# Fitting a minibinder to a MobA-like NTP transferase domain

The surface our binder covers is a patch of helices and an adjoining loop, where hydrophobic side chains lie among polar ones and exposed backbone. It belongs to a MobA-like NTP transferase domain-containing protein from Paraglaciecola.

Target sequence: MKTELILLAAGQSKRFGGIKQLTDIHGQPMICHCLSQYRQGEKWLTGITNGYVMLGANAELINEVLPNNITRYVASSWQLGMGHTLAESMHLTAIDTTHVLIALADQVALTQNLVIKMLQKLNKYPQHIIAAKYAGVVGAPTIFPTQYFSQLSQLKGDKGAKTMLQQYSQQVIGLTMPEAALDVDTPDDLKFV

Starting minibinder, 63 residues: SEEERVRRYIRRQGARRLFNNGADLTPREFLAIVERAARETGVPRAITWYVFRQAYLALKAAQ

Co-folded model of the target and the binder:
């Protein structure tokens, strides 16, 4: 299996009142904090072959805080919504990638240990969609096997892959992860970090 | 179907010719090949990309 991380960080953060991805979380920018949960030191976690960051709004400033050894791309369609950003990202994956791990750059409560549990679940069920489950729904982080790549590459709008998770619910294995329910959208959300 | 139109295009052009005789292609190089084929067939890039990906992987596996 070759699993590639796609960290989505292209949104403009209109309700945050600044560049959300640069906000300090435990001594580092939010995007760096979130990215670090998929890494051990300067290497990807075992089970993640490669990864990159999808930028959009404020890409130049966010690029300056990312580690030099992390590949990043600027989505040309970022203003059209998360679905378009994800669809564009599919064409940037390594050609022999078998799974994509879709992650958001504002889920600040995720931990390396939770990511490891997702990757262990994938090893047991390599043909299933593995998704975080919280509050009765499934969402990011989510791992899609290659048979879903065509549909991922055609996504549009603001919903990301949510409609696909509903459509393929019988193929989704949810991993209980209340930590994934915390996403930073306004400055007040930081009080829960 | 649009996928069959792309498969027919691959058969006419030849997979070895399209994919530089099985060379290791970067994602950017691969996408450029896909975009040209999408323009020539009139098939959307995403569908063309997926079908081309399958053909390229099959060519690499046969080597």
């Amino acid at each position: 299996m070759k699993t590639e991380l796609i960290l989505l960080a292209a949104g403009q953060s209109k309700r945050f009142g600044g560049i959300k991805q640069l906000t300090d979380i435990h001594g580092q920018p939010m995007i760096c904090h979130c990215l670090s949960q998929y890494r051990q030191g300067e290497k990807w976690l075992t089970g993640i072959t490669n990864g990159y960051v999808m930028l959009g709004a404020n890409a130049e400033l966010i690029n300056e805080v990312l580690p030099n050894n992390i590949t990043r791309y600027v989505a040309s369609s970022w203003q059209l919504g998360m679905g378009h950003t994800l669809a564009e990202s599919m064409h940037l994956t390594a050609i022999d990638t078998t799974h994509v791990l879709i992650a958001l750059a504002d889920q600040v409560a995720l931990t390396q240990n939770l990511v490891i549990k997702m990757l262990q679940k994938l090893n047991k069920y390599p043909q299933h969609i593995i998704a975080a489950k919280y509050a009765g729904v499934v969402g990011a982080p989510t791992i899609f096997p290659t048979q879903y790549f065509s549909q991922l590459s055609q996504l549009k709008g603001d919903k990301g892959a949510k409609t696909m998770l509903q459509q393929y619910s019988q193929q989704v294995i949810g991993l209980t992860m209340p930590e994934a329910a915390l996403d930073v959208d306004t400055p007040d959300d930081l009080k829960f970090v | 179907s649009e996928e069959e139109r792309v498969r027919r295009y691959i058969r006419r052009q030849g997979a070895r010719r399209l994919f530089n005789n099985g060379a290791d292609l970067t994602p950017r190089e691969f996408l450029a090949i896909v975009e040209r084929a999408a323009r020539e067939t009139g098939v959307p890039r995403a569908i063309t990309w997926y079908v081309f990906r399958q053909a390229y992987l099959a060519l690499k596996a046969a080597q």

The target's helices present Met90, His91 and Leu92, along with Phe149, Ser150, Ser153 and Gln154, while its loop presents Ile95 and Thr97. The binder meets them with its third and fourth helices.

Each mutant is made from, and compared with, the best binder so far, which we call the template. All structures and mutation effects here are inferred from computational predictions, not measured.

## 1. Position 26

True or false: the threonine 26 to methionine mutant is predicted to outperform the template in binding. False, the two roughly tie. Thr26, in a binder loop, only grazes the target's Ile95, and methionine finds no lasting contact. We keep threonine.

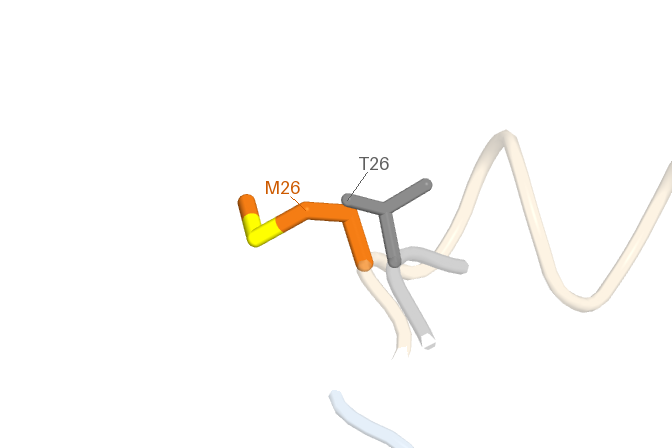
Threonine 26 to methionine, with the old side chain gray and the new orange; target residues, blue in close-ups, are too distant to appear here. These views use one predicted model apiece and draw its polar contacts as dashes; the text goes by what most predictions agree on, which may be fewer bonds.

## 2. Position 46

What is alanine 46 to glycine expected to do to binding? Enhance it. In helix 4, Ala46 rests against the target's Ser153 and Gln154. Glycine instead hydrogen-bonds to Ser153 through its backbone, and the binder's Ile47 now reaches Gln154. Losing the methyl group probably lets the helix settle closer. This mutant becomes the template.

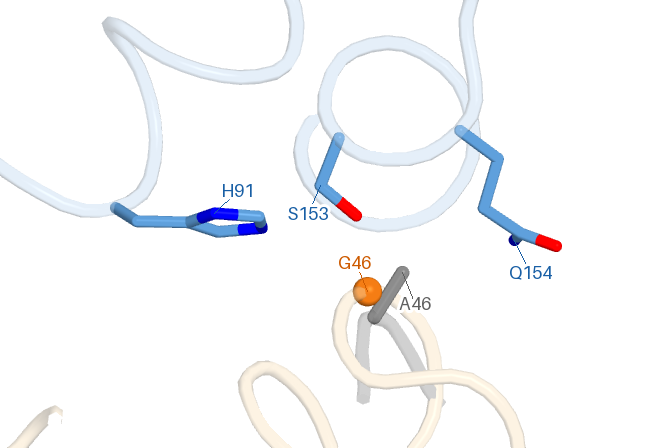
Alanine 46 to glycine, beside target His91, Ser153 and Gln154.

## 3. Positions 49 and 56

Is predicted binding better after tryptophan 49 to tyrosine plus tyrosine 56 to valine, or not? No, it is far worse. In the template's helix 4, Trp49 nestles among the target's Met90, His91, Phe149 and Ser153, and Tyr56 covers target Ile95. With both side chains smaller, the binder cannot be placed reliably, and we cannot blame either mutation alone.

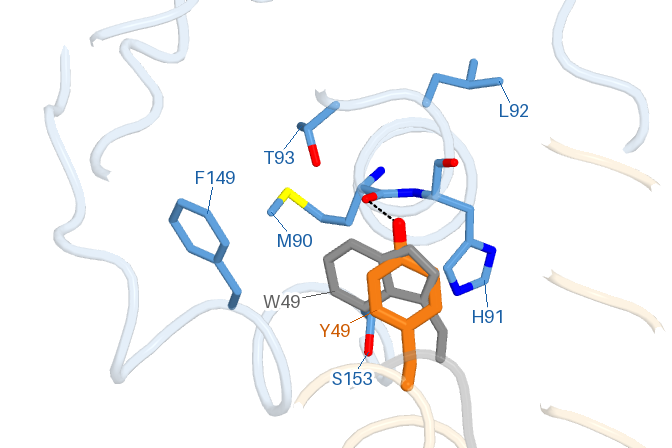
Tryptophan 49 to tyrosine, among target Met90, His91, Phe149 and Ser153.

## 4. Position 50

True or false: tyrosine 50 to tryptophan would beat the template in modelled binding. True, by a wide margin. Either ring, projecting from helix 4, lies against the target's Phe149 and Ser150, but the broader indole may cover them better. Elsewhere, binder Leu31 gains contact with target Leu92, binder Arg45 hydrogen-bonds to target His91, and binder Trp49 bonds to that histidine's backbone. We carry Trp50 forward.

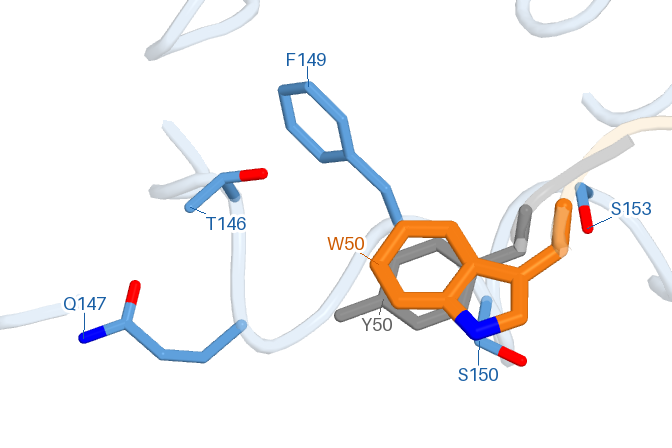
Tyrosine 50 to tryptophan, near target Thr146, Phe149 and Ser150.

## 5. Positions 31 and 40

What are leucine 31 to arginine and glutamate 40 to valine together expected to do to binding? Diminish it sharply. Both sit in helix 3, where Leu31 touches the target's His91 and Leu92 and Glu40 has no consistent target partner. The mutant yields no trustworthy bound arrangement. Putting charge into a hydrophobic contact is a plausible cause, though the paired mutations leave that unproven.

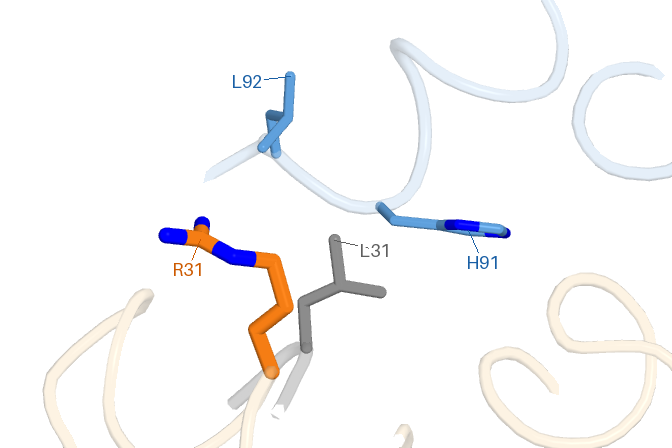
Leucine 31 to arginine, beside target His91 and Leu92.

## 6. Position 45

Is computed binding better after arginine 45 to phenylalanine? No, it is much worse. Arg45, in helix 4, leans on the target's His91 and hydrogen-bonds to it. Phenylalanine keeps the contact without the bond. Meanwhile, binder Pro27 loses target Leu92 and Thr93, and binder Arg28 loses target Tyr73, suggesting that the rigid ring tips helix 3 away.

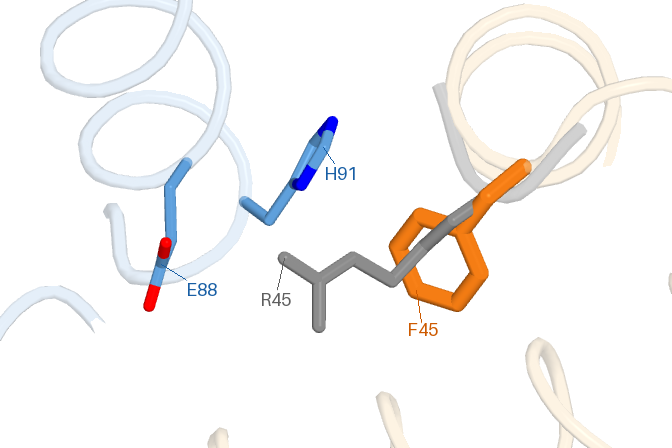
Arginine 45 to phenylalanine, near target Glu88 and His91.

## 7. Positions 49 and 53

True or false: tryptophan 49 to lysine with arginine 53 to threonine is predicted to bind better than the template. False, it falls far behind, with no dependable placement. The template's Arg53, a helical turn from Trp49, hydrogen-bonds to the target backbone at Ile95 and Thr97 and touches target Ile95 and Phe149. Threonine lacks that reach, and lysine lacks tryptophan's flat face, so either loss could matter.

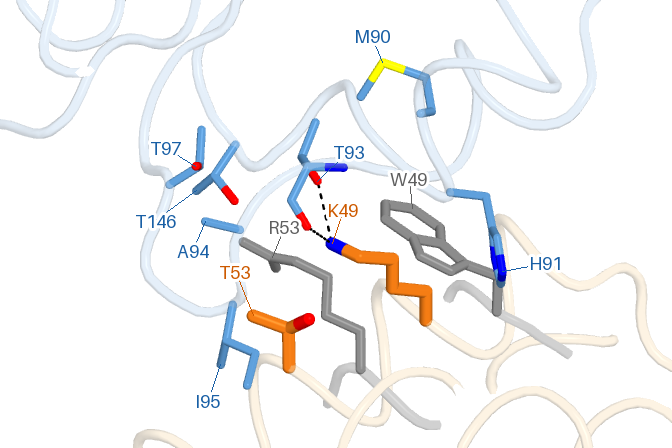
Tryptophan 49 to lysine and arginine 53 to threonine, with target Met90, His91, Ile95 and Thr97.

## 8. Position 31

What is leucine 31 to alanine expected to do to binding? Weaken it greatly. Leucine sits snugly on the target's His91 and Leu92, whereas alanine hardly reaches them. Binder Trp49 also loses its hydrogen bond to the target's His91 backbone, so leucine's bulk appears to support the neighbouring contacts too.

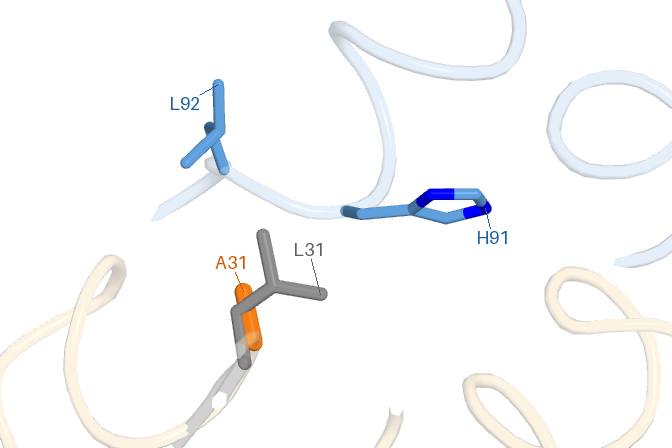
Leucine 31 to alanine, facing target His91 and Leu92.

## 9. Position 49

Is predicted binding better after tryptophan 49 to histidine, or not? It is far worse, and the binder's position becomes uncertain. Histidine can donate a hydrogen bond, as tryptophan does to the target's His91 backbone, but its small ring probably cannot span the target from Met90 to Phe149.

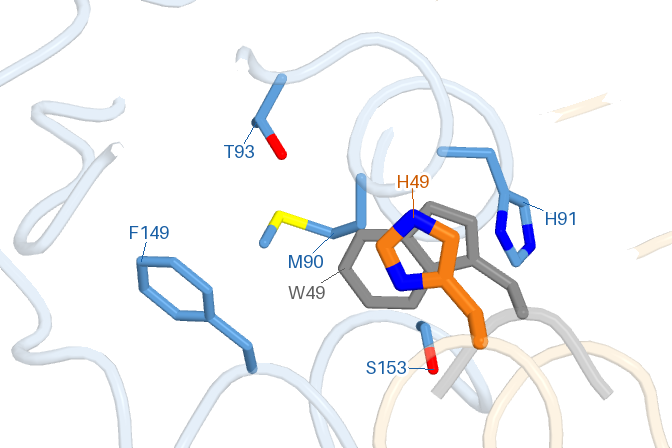
Tryptophan 49 to histidine, among target Met90, His91, Phe149 and Ser153.

## 10. Positions 45 and 49

True or false: arginine 45 to valine plus tryptophan 49 to phenylalanine would surpass the template in computed binding. False, it trails badly, and no convincing complex emerges. Both original side chains hydrogen-bond to the target's His91, which neither replacement can do, and both replacements are smaller. This mutant alone cannot separate their effects.

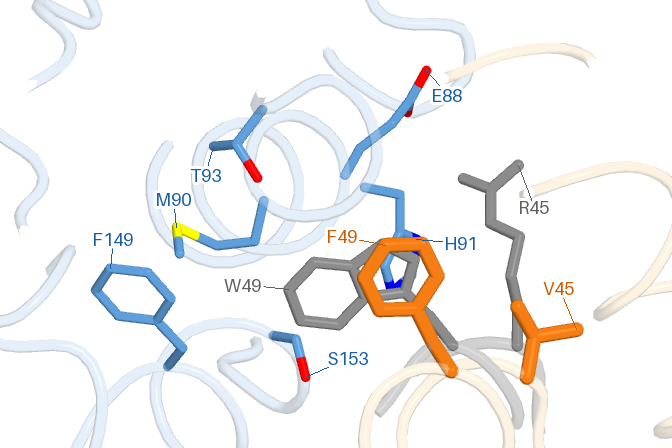
Arginine 45 to valine and tryptophan 49 to phenylalanine, with target Glu88, Met90, His91 and Phe149.

## 11. Position 47

What is isoleucine 47 to threonine expected to do to binding? Essentially nothing. From helix 4, isoleucine rests on the target's Gln154, while threonine hydrogen-bonds to it. The trade seems about even, and the template keeps Ile47.

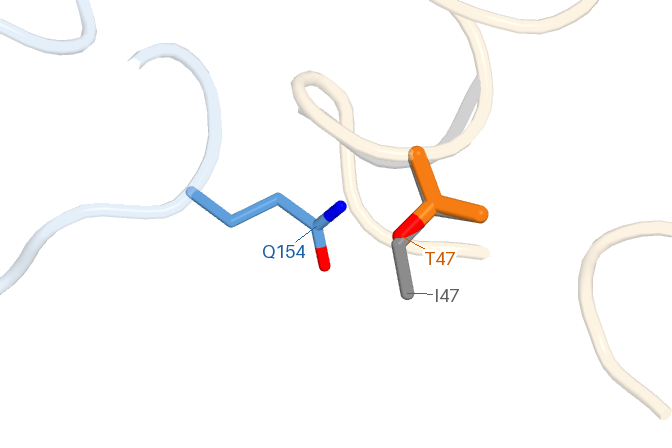
Isoleucine 47 to threonine, beside target Gln154.

## 12. Positions 45 and 56

Is modelled binding better after arginine 45 to valine plus tyrosine 56 to leucine? Better, yes, and both mutations enter the template. Valine still touches the target's His91, though without arginine's hydrogen bond, and leucine takes tyrosine's place on target Ile95. Binder Pro27 loses contact with target Thr93. These contacts do not explain the gain or assign it to either mutation.

Since valine is acceptable here, the binder's Phe49 becomes the likelier culprit in mutant 10.

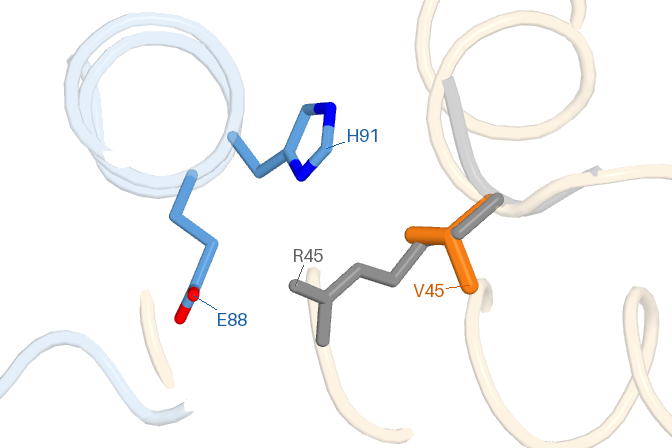
Arginine 45 to valine, near target Glu88 and His91.

## 13. Position 47

True or false: isoleucine 47 to histidine is predicted to outdo the template in binding. False, they come out about level. Histidine lies against the target's Gln154 as isoleucine does, while binder Val45 slips off target His91 at no evident cost. Isoleucine stays.

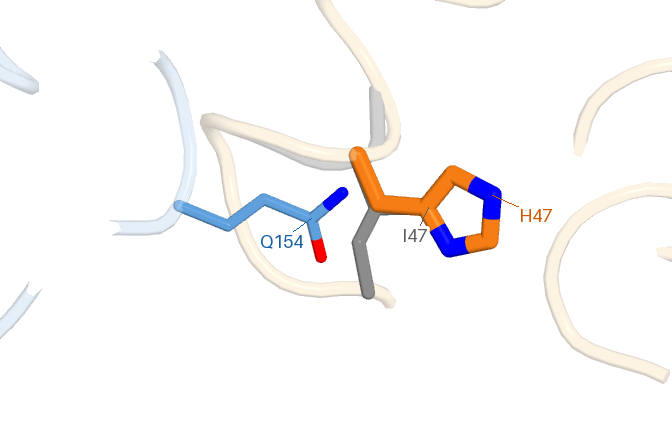
Isoleucine 47 to histidine, beside target Gln154.

## 14. Position 56

What is leucine 56 to histidine expected to do to binding? Diminish it. Both side chains touch the target's Ile95, so the difference may be chemical: a polar ring is a poorer partner for isoleucine's hydrocarbon than leucine is.

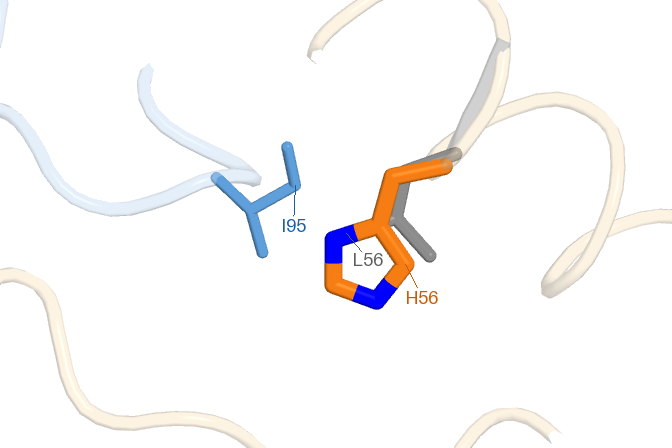
Leucine 56 to histidine, facing target Ile95.

## 15. Position 27

Is predicted binding better after proline 27 to phenylalanine, or not? No, it is far worse, with no reliable docking. Pro27 sits at the start of helix 3, against the target's Leu92. Proline is compact and suits the beginning of a helix, so a large aromatic replacement may crowd the target or unsettle that turn.

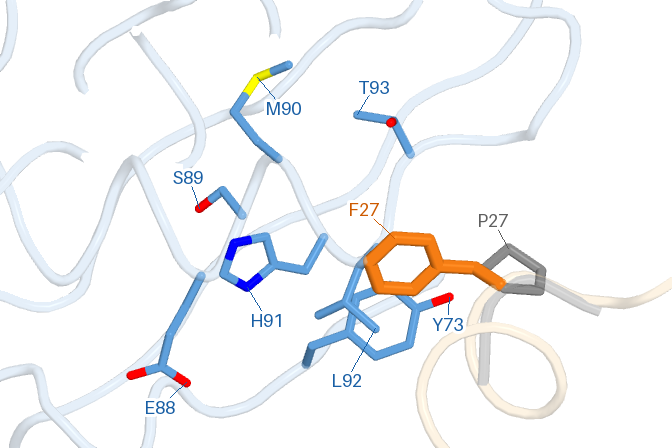
Proline 27 to phenylalanine, overlaid on the template's pose, near target Tyr73, Leu92 and Thr93.

## 16. Position 28

True or false: arginine 28 to glutamate would improve on the template's computed binding. False, it underperforms. Either residue, in helix 3, contacts the target's Tyr73, so contacts alone give no explanation. Arginine's flat, positive tip may suit an aromatic ring better than a negative carboxylate does.

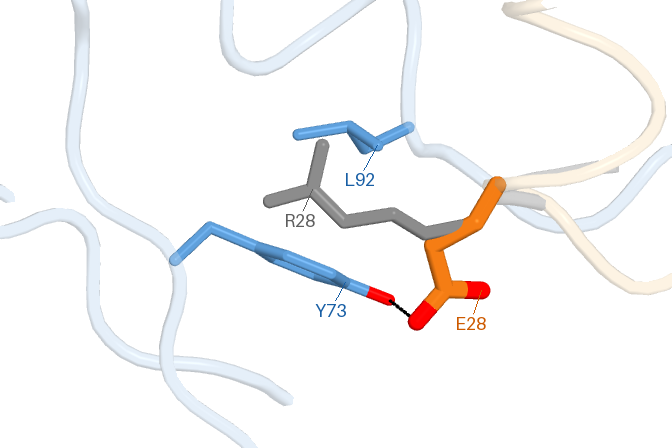
Arginine 28 to glutamate, near target Tyr73 and Leu92.

## 17. Position 50

What is tryptophan 50 to histidine expected to do to binding? Reduce it. Histidine keeps contact with the target's Ser150 but loses its Phe149, which both tryptophan and tyrosine reach. Again, aromatic surface area seems to count.

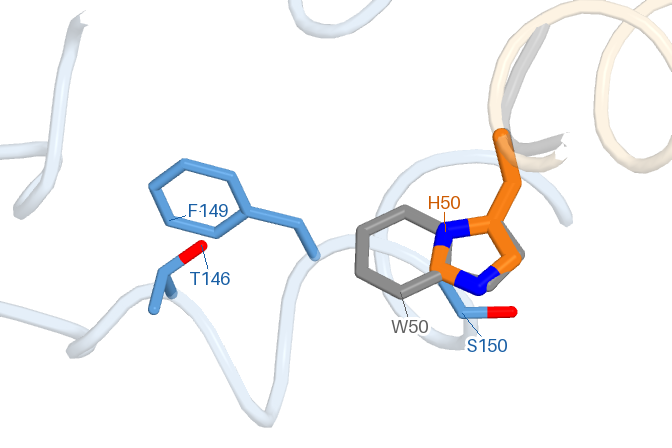
Tryptophan 50 to histidine, beside target Thr146, Phe149 and Ser150.

## What does this target want?

The best design overall is mutant 12, predicted to bind far better than the start. It carries arginine 45 to valine, alanine 46 to glycine, tyrosine 50 to tryptophan and tyrosine 56 to leucine.

Final sequence: SEEERVRRYIRRQGARRLFNNGADLTPREFLAIVERAARETGVPVGITWWVFRQALLALKAAQ

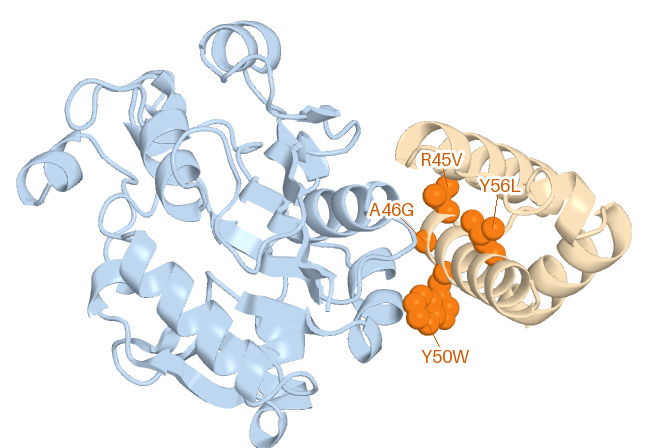
The final complex, with the target pale blue, the binder pale orange and the side chains that differ from the start as orange spheres.

On the binder's helix 4, the predictions favor large aromatics: Trp49 to bridge the target's helices and bond to its His91 backbone, and Trp50 to cover its Phe149 and Ser150. They favor glycine at 46, close against target Ser153. Valine at 45 and leucine at 56 are favored as a pair, facing target His91 and Ile95. The binder's Arg53 bonds to the target loop's backbone, although no mutant isolates its contribution.

On helix 3, they favor compact Pro27 against target Leu92, Arg28 against target Tyr73, and hydrophobic Leu31 across target His91 and Leu92. Elsewhere, binder positions 26 and 47 tolerate the replacements tried.

The predictions argue against phenylalanine's bulk at binder positions 27 and 45, negative charge at 28, a polar histidine at 56, and smaller side chains at 31, 49 and 50.